Researcher: The target is a type II toxin-antitoxin system PemK/MazF family toxin from the Terrabacteria group.

Its sequence is: MRGDIHRLRAPQGRRGHEQAGERFAVILQSDDLMLSTVLVAPTSRSALPRSFRPTISIGGERTQVLVEQTSAVAPERLGSLVGHVSREELDGIDGALRLALQLD

The starting nanobody, numbered sequentially along the chain, is: QVQLVESGGGLVQPGGSLRLSCAASGFTFSKADFYWVRQAPGKGPEWLSHMNGKTGTTKYTDSVKGRFTISRDNAKNTLYLQMNSLKPDDTAVYYCVAGPDYRSYNRYWGQGTQVTVSS

Here is the predicted structure of the unmutated complex.
Amino acid sequence: MRGDIHRLRAPQGRRGHEQAGERFAVILQSDDLMLSTVLVAPTSRSALPRSFRPTISIGGERTQVLVEQTSAVAPERLGSLVGHVSREELDGIDGALRLALQLD
Amino acid sequence: QVQLVESGGGLVQPGGSLRLSCAASGFTFSKADFYWVRQAPGKGPEWLSHMNGKTGTTKYTDSVKGRFTISRDNAKNTLYLQMNSLKPDDTAVYYCVAGPDYRSYNRYWGQGTQVTVSS
């Protein structure tokens, strides 16, 4: 469901060794879209702050949603449910998407 | 008016089972998204499970995967959480949460039901 937060499985191979922290993704795809992939934005605690990177809370820790890295992922890359964004957080993500994509 | 009423909580021994129910009214049950959320004393809310309203697809948090099962009965407008192999760490107030209209992003919470797992 749009706004759900999942663990994001690392790509296969040794790339997981380069990325020691937990990875999460926020589902952005409209629930009306029945696709074989899922549109998500990844999160990062280490990314530089930007006006198009809204902050959310996961497990009490602040993290940024990287809306400019929105991508389609196979459903198998979505791991366990870890949370759901608040209305205020989702509004921030929507505003960031509009900014990043030059939508009015 | 949206109403969600949880029931089925209580005291249970470790290793036991409980089935929680959430009776829902005031919206189209079969199209809503549902969650189970628990809150232990002094802790923040833990989102345990999600059921997608359109597809019926379910997801679980790691701490309950394999032990808890979310389900629904559209004819009775009732959501369920089957909890097996209960542990003392499962002690919490359990809430059902509904998103009846995903476009409005409104989320409605029940009043909760207490589950206590103690020997």

Modeller: All structures and outcomes here are computed predictions, unverified by measurement.

Researcher: What does Y105I, in the binder's CDR3, do?

Modeller: It is inferior to the starting design by the score. Tyr105 lies along the target from His84 through Arg87, reaches Leu90, and hydrogen-bonds to His84 and the Val85 backbone. With isoleucine, the binder has no reliable placement. A short, branched hydrocarbon probably cannot replace the ring's reach or its hydroxyl.

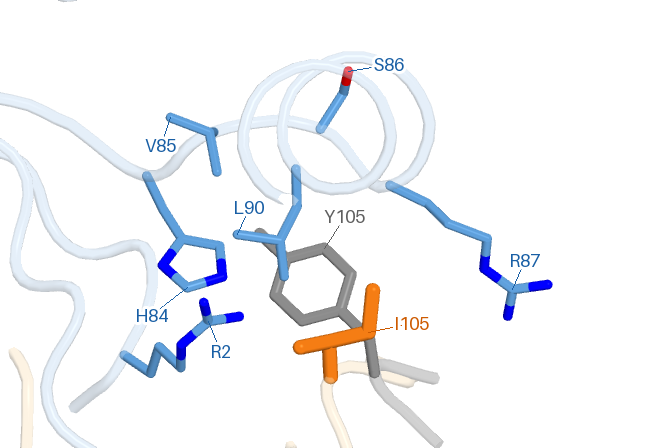
Y105I is overlaid on the earlier pose near target His84, Arg87 and Leu90, with the old side chain gray, the new one orange and target residues blue. The close-ups each come from a single predicted structure, whose polar contacts are dashed; the text counts only contacts that most of the models share.

Researcher: And P100I/N106D, both in CDR3?

Modeller: Computed binding goes up, and this becomes the running best. The hydrogen bond from Asn106 to Arg87, on a target helix, becomes a salt bridge with Asp106. Binder Arg107 also gains a hydrogen bond to the target's Arg2 backbone, while binder His50 loses one to Asp4. Position 100 has no lasting contact either way. Charge pairing is a plausible explanation, but replacing proline could also reshape the loop, so neither substitution gets sole credit.

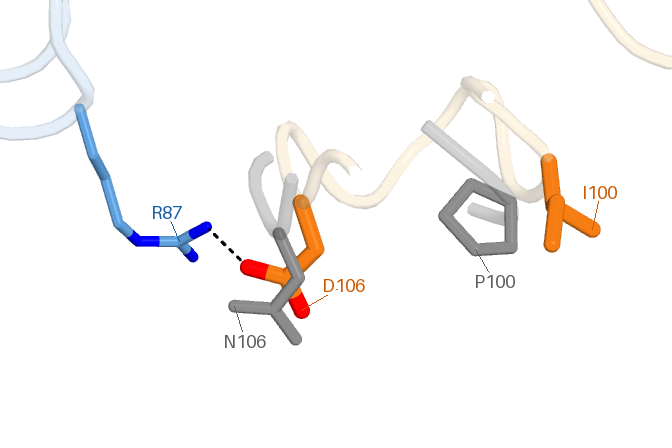
P100I/N106D is shown with target Arg87.

Researcher: What about D106E on that design?

Modeller: The calculation disfavors it. Asp106 pairs with target Arg87, whereas the glutamate variant finds no dependable binding position. The charge is the same and the side chain is only one carbon longer, which suggests that geometry matters here as well as charge.

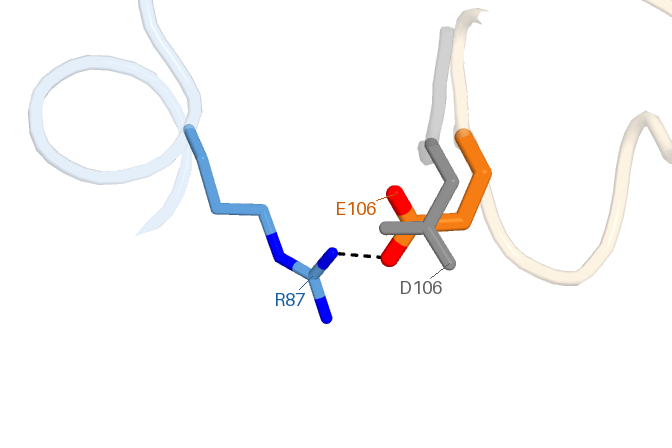
D106E is shown with target Arg87.

Researcher: How does R107E, one step along CDR3, fare?

Modeller: Computed binding goes down sharply. Arg107 rests against target Met1 and hydrogen-bonds to His84 and the Arg2 backbone. With glutamate, the model cannot place the binder with confidence. Glutamate cannot donate a hydrogen bond to a backbone carbonyl, and its negative charge may be unwelcome beside the binder's own Asp106.

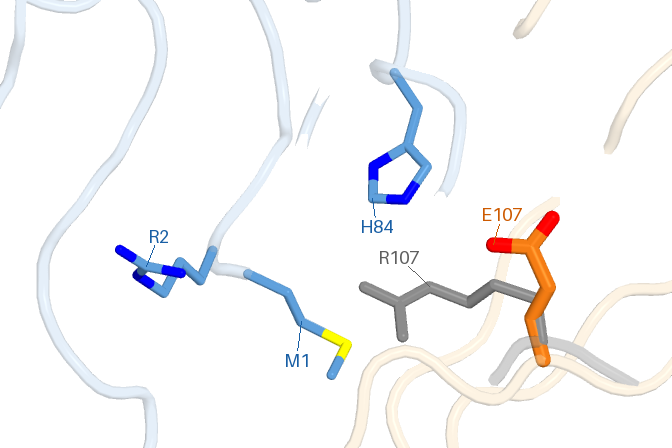
R107E is overlaid on the earlier pose near target Met1, Arg2 and His84.

Researcher: What happens with D33Y/Y35I/Y105Q, spanning CDR1 and CDR3?

Modeller: It is far inferior by the score. In the running best, Asp33 and Tyr35 both touch target Met1, Tyr35 also contacts and hydrogen-bonds to Asp4, and Tyr105 leans on Leu90. The variant has no settled pose. Isoleucine cannot supply the hydroxyl that suits Asp4, but any of the three substitutions could be responsible.

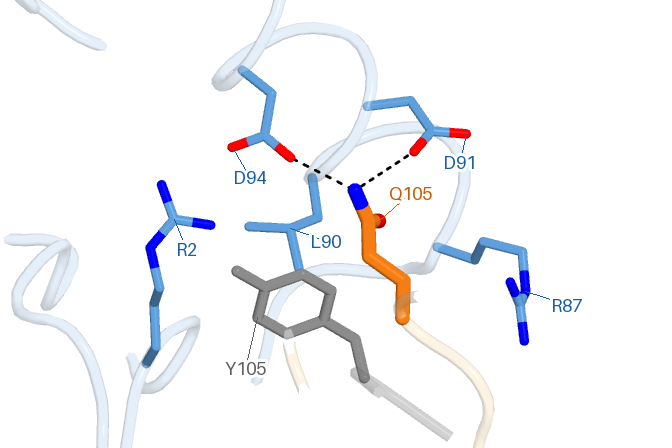
Y105Q is shown with target Arg2, Arg87, Leu90, Asp91 and Asp94.

Researcher: And Y102R/S104T, in CDR3?

Modeller: The modelled interface deteriorates badly, leaving the binder's position uncertain. Tyr102 sits against target Met1 and Asp31, while Ser104 makes no persistent contact. Arginine might seem suited to a nearby aspartate, but it gives up a broad ring that may cover Met1 better. This pair alone cannot separate the two effects.

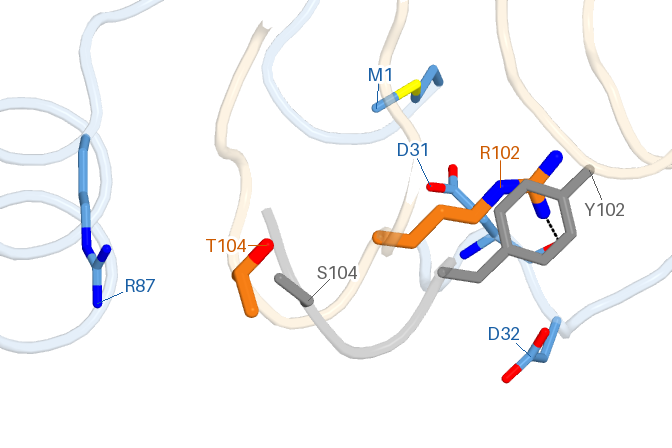
Y102R/S104T is shown with target Met1, Asp31, Asp32 and Arg87.

Researcher: What does Y35K/S104T/D106Y give?

Modeller: The calculation strongly disfavors it, and no convincing complex emerges. It replaces both Tyr35, which bonds to Asp4 on a target strand, and Asp106, which pairs with target Arg87. Lysine could in principle pair with Asp4, but it lacks the ring that meets Met1, and tyrosine at 106 cannot form a salt bridge. Either change could be costly.

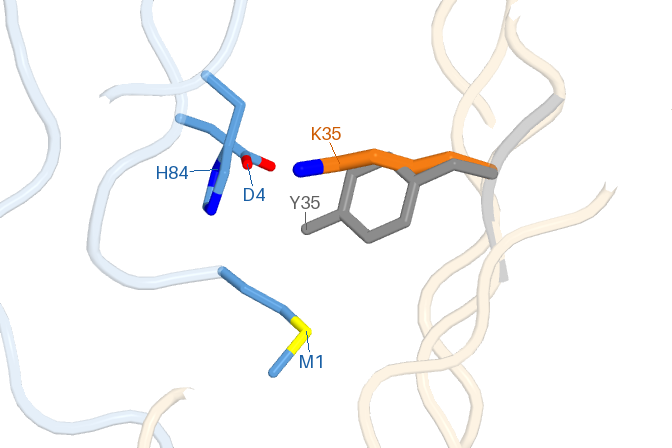
Y35K is overlaid on the earlier pose near target Met1, Asp4 and His84.

Researcher: How about Y35H/Y105W, with both positions still aromatic?

Modeller: Computed binding falls steeply. Tyr35 against target Met1 and Asp4, and Tyr105 against Leu90, give way to a binder with no well-defined placement. Histidine may be too short to reach Asp4, or tryptophan too bulky for its site. Keeping rings at both positions is not enough.

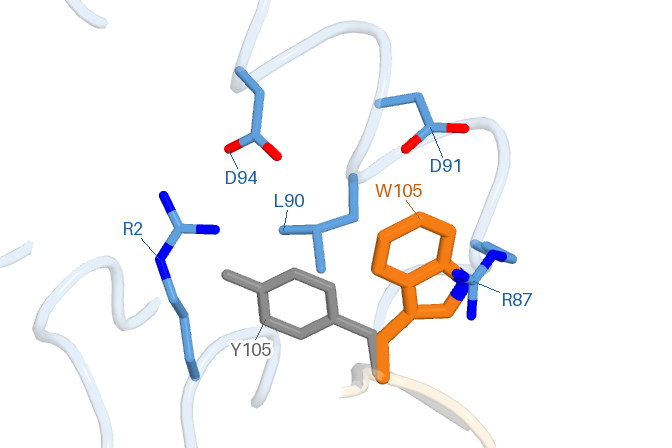
Y105W is overlaid on the earlier pose near target Arg2, Arg87, Leu90, Asp91 and Asp94.

Researcher: What about F34M/I100P/D106N?

Modeller: It is much inferior by the score, with no trustworthy pose. It undoes the two retained substitutions, removing the charge that pairs with target Arg87. Neither Phe34, in the binder's CDR1, nor Ile100 touches the target steadily. Yet this variant differs from the starting design only by F34M, and that design does have a defined pose, so Phe34 may support the binding loops from within.

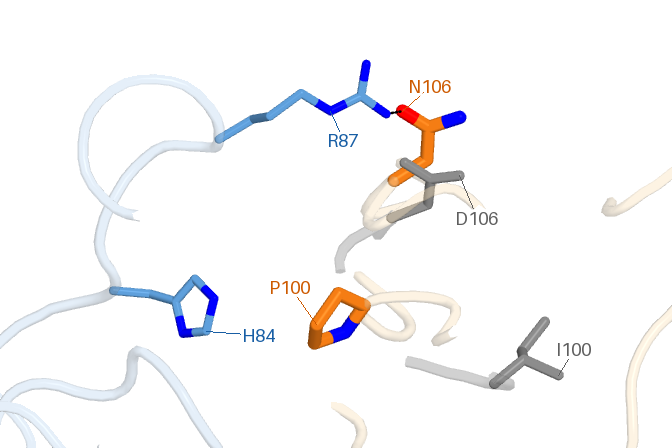
I100P/D106N is shown with target His84 and Arg87.

Researcher: And Y105A/R107N?

Modeller: The modelled interface deteriorates greatly. Tyr105 reaches target Leu90, and Arg107 reaches Met1, Arg2 and His84. Both replacements are much shorter, and the binder no longer docks in a definite way. Lost reach is a reasonable inference, though I cannot divide the effect between them.

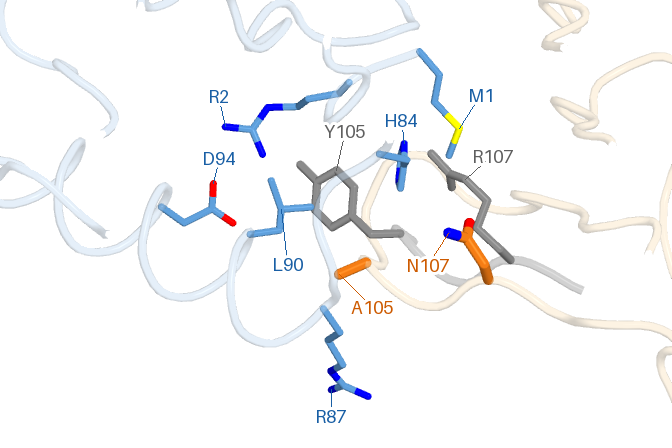
Y105A/R107N is shown with target Met1, Arg2, His84, Arg87, Leu90 and Asp94.

Researcher: How does G99S/Y105S, both in CDR3, compare?

Modeller: It is heavily disfavored by the calculation. Gly99 only grazes target Met1, and Tyr105 rests on Leu90; with two serines, the pose is unresolved. Serine keeps a hydroxyl at 105 but offers little surface to a leucine. It also restricts the backbone at 99, so the cause remains open.

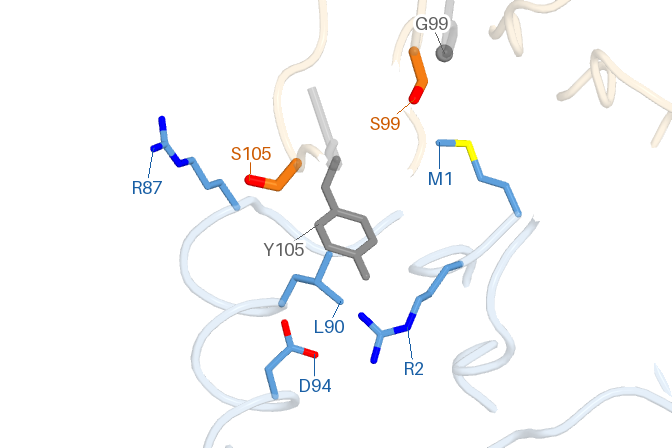
G99S/Y105S is shown with target Met1, Arg2, Arg87, Leu90 and Asp94.

Researcher: And G99S/R107Q?

Modeller: This one is superior by the score and becomes the running best. Ser99 sits against target Met1, which glycine scarcely reaches. Gln107 keeps the hydrogen bond to His84 but gives up arginine's contacts with Met1 and Arg2. So 107 needs no positive charge, and a neutral donor can serve, although neither substitution is isolated. Since serine is tolerated at 99 here, Y105S looks the likelier problem in the previous variant.

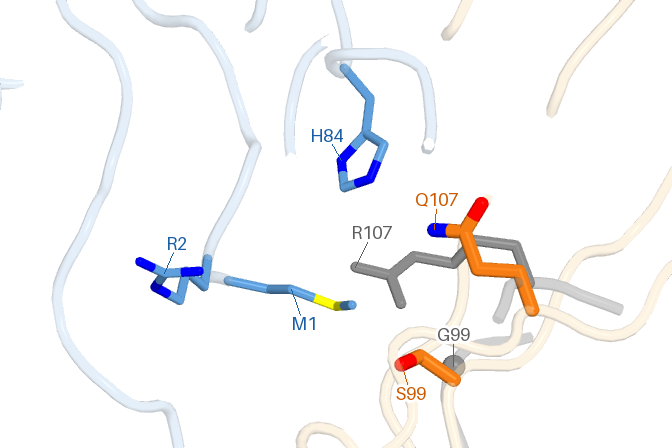
G99S/R107Q is shown with target Met1, Arg2 and His84.

Researcher: What does S104T do by itself?

Modeller: Computed binding is essentially unchanged, so the running best keeps serine. Ser104 just brushes target Arg87, while Thr104 hydrogen-bonds to it through the binder's backbone. Elsewhere, binder Lys65 loses its hydrogen bond to Ser80, and binder Arg103 its salt bridge to Asp32. These may offset the gain. The result also points toward the other substitutions in the earlier variants containing S104T.

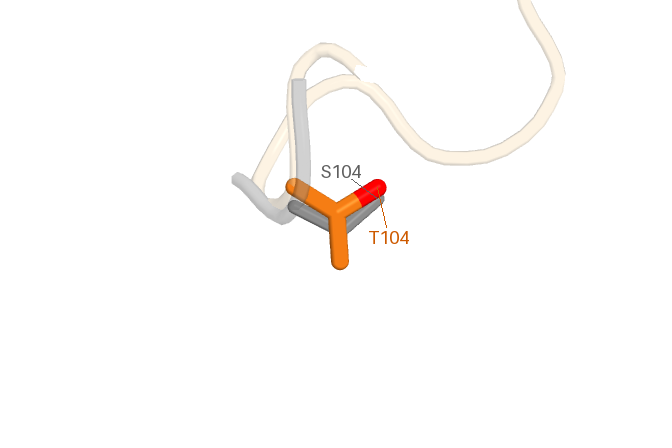
S104T is shown, with no target residue close enough to be drawn.

Researcher: What about D33N/Y35H/Y105V?

Modeller: The modelled interface deteriorates severely, and the binder's placement becomes unreliable. Asp33 and Tyr35 flank target Met1, with Tyr35 bonded to Asp4. Tyr105 now hydrogen-bonds to target Arg2 and lies against Arg87 and Leu90. Valine at 105 resembles the isoleucine tried earlier, but the CDR1 substitutions may contribute too.

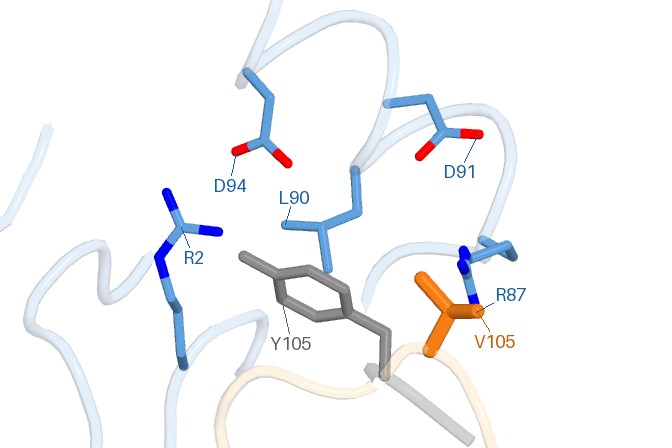
Y105V is overlaid on the earlier pose near target Arg2, Arg87, Leu90, Asp91 and Asp94.

Researcher: And T55Y/Q107Y, in CDR2 and CDR3?

Modeller: Computed binding drops a long way. Thr55 only skims the target's Met34, and Gln107 hydrogen-bonds to its His84. With two tyrosines, there is no clear docking arrangement. A rigid ring may not fit where the flexible glutamine does, though added bulk at 55 could also interfere.

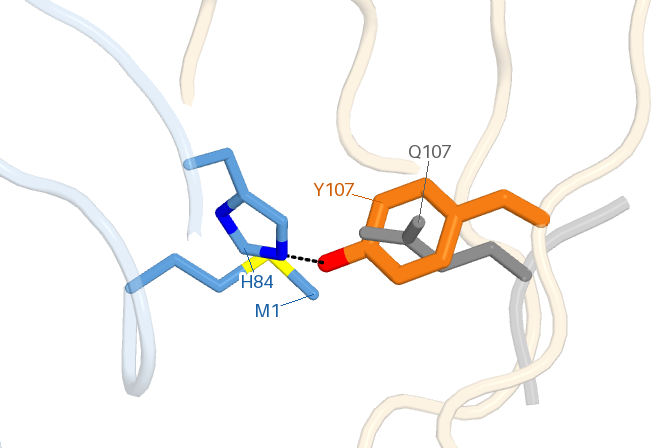
Q107Y is shown with target Met1 and His84.

Researcher: What does Y105K do?

Modeller: The calculation favors it, making it the running best. Lys105 gives up tyrosine's hydrogen bond to target Arg2, keeps the contacts with Arg87 and Leu90, and adds salt bridges to the target's Asp91 and Asp94. Its long hydrocarbon stem apparently covers the helix while its charged tip reaches the acids, a combination isoleucine cannot offer.

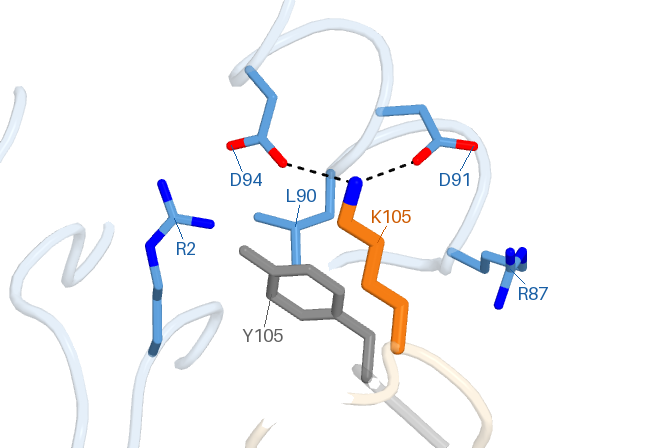
Y105K is shown with target Arg2, Arg87, Leu90, Asp91 and Asp94.

Researcher: And D106P next to it?

Modeller: It is far inferior by the score. The salt bridge from Asp106 to target Arg87 disappears, and proline makes no sustained contact. Binder Lys105 also loses its salt bridge to Asp91. Proline removes the charge and constrains the backbone, which probably disturbs its neighbor as well.

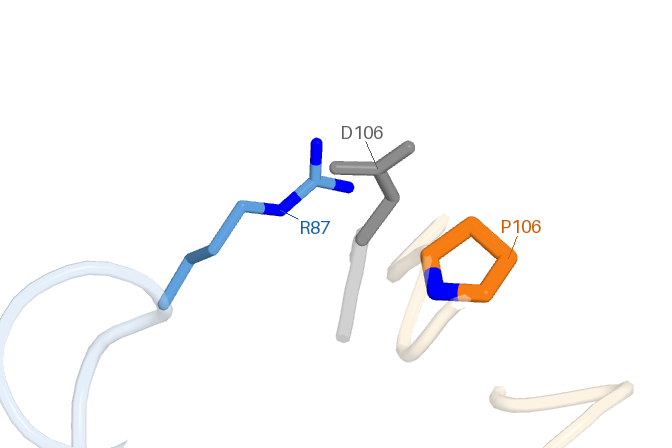
D106P is shown with target Arg87.

Researcher: How does S99I/S104T/K105Y fare?

Modeller: The modelled interface improves, and this becomes the running best. Ile99 keeps the contact with target Met1, using a larger, hydrophobic side chain, and Thr104 lightly touches Arg87. Tyr105 gives up lysine's salt bridges and its Arg87 contact. It now lies against target Met1, Arg2, Asp31 and Leu90, hydrogen-bonding to both the side chain and backbone of Asp31.

Binder His50 and Tyr102 gain contact with Met1, and Gln107 switches its hydrogen bond from His84 to the Val85 backbone. Binder Lys59 and Tyr102 lose hydrogen bonds to the Leu78 backbone and Asp32, respectively. Closer enclosure of Met1 may explain the gain, but it belongs to the combination and does not show that tyrosine alone beats lysine.

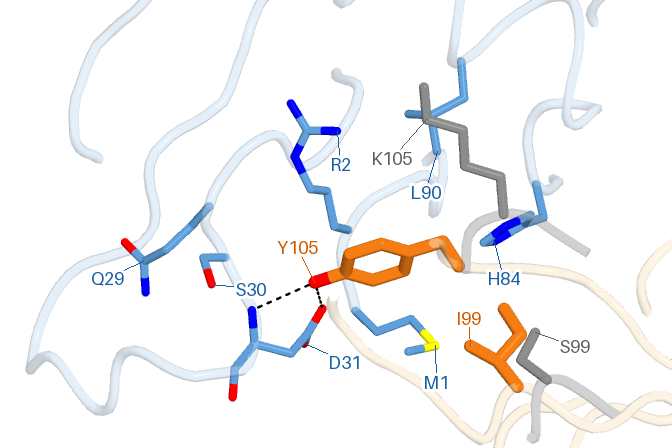
S99I/K105Y is shown with target Met1, Arg2, Gln29, Ser30, Asp31, His84 and Leu90.

Researcher: What about K59L/Y105E/Q107F?

Modeller: Computed binding goes down markedly, and no credible pose remains. The variant replaces Lys59, in CDR2, against target His6, along with Tyr105 at Met1 and Asp31 and Gln107 at the Val85 backbone. Glutamate could be repelled by Asp31, and phenylalanine's side chain cannot make glutamine's hydrogen bond, but their separate effects are unknown.

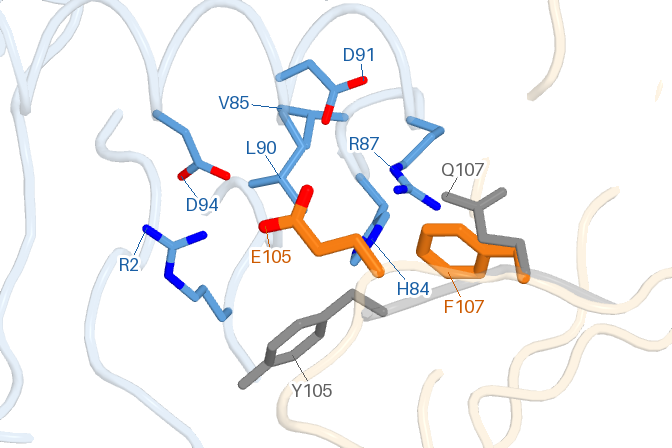
Y105E/Q107F is overlaid on the earlier pose near target Arg2, His84, Val85, Arg87, Leu90, Asp91 and Asp94.

Researcher: Which design is best overall?

Modeller: The one carrying G99I/P100I/S104T/N106D/R107Q relative to the start. It is far superior to the starting design by the score, and its interface is predicted with confidence.

Its sequence is: QVQLVESGGGLVQPGGSLRLSCAASGFTFSKADFYWVRQAPGKGPEWLSHMNGKTGTTKYTDSVKGRFTISRDNAKNTLYLQMNSLKPDDTAVYYCVAIIDYRTYDQYWGQGTQVTVSS

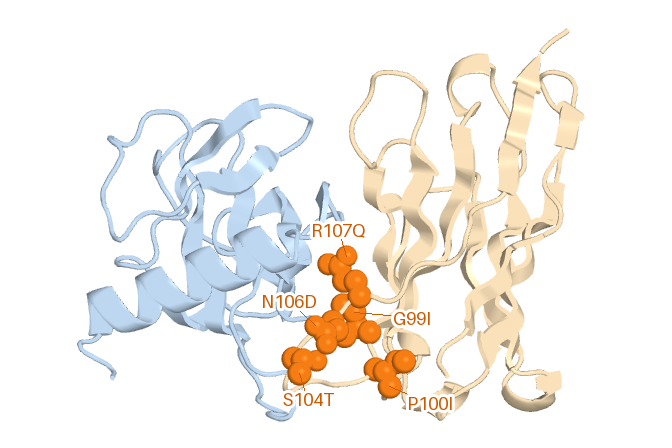
The final complex is shown with the target pale blue, the binder pale orange and the side chains that differ from the start as orange spheres.

Researcher: What does this target want from a binder?

Modeller: The predictions favor surrounding target Met1, here with binder Asp33, Tyr35, His50, Ile99, Tyr102 and Tyr105. Tyr35 also hydrogen-bonds to target Asp4 and His84. Every variant replacing Tyr35 or Tyr102 fares poorly, though always alongside other substitutions.

In CDR3, they favor aspartate at 106, facing target Arg87. Position 105 suits a long side chain with a polar tip, either tyrosine reaching Asp31 or lysine reaching Asp91 and Asp94, both touching Leu90. Position 107 suits a flexible hydrogen-bond donor such as glutamine, near target His84 and Val85.

The binder's framework also contributes, though no variant tests it: Trp47 lies against target Gly83 and His84, Tyr60 and Thr61 bond to the Leu81 backbone, Asp62 pairs with Arg7, and Asp62 and Lys65 bond to Ser80.

The clearest things to avoid are isoleucine at 105, glutamate or proline at 106, and glutamate at 107, each disfavored on its own. Small residues at 105, rings at 107 and replacing binder Phe34 also look unfavorable, on the weaker evidence of combined substitutions.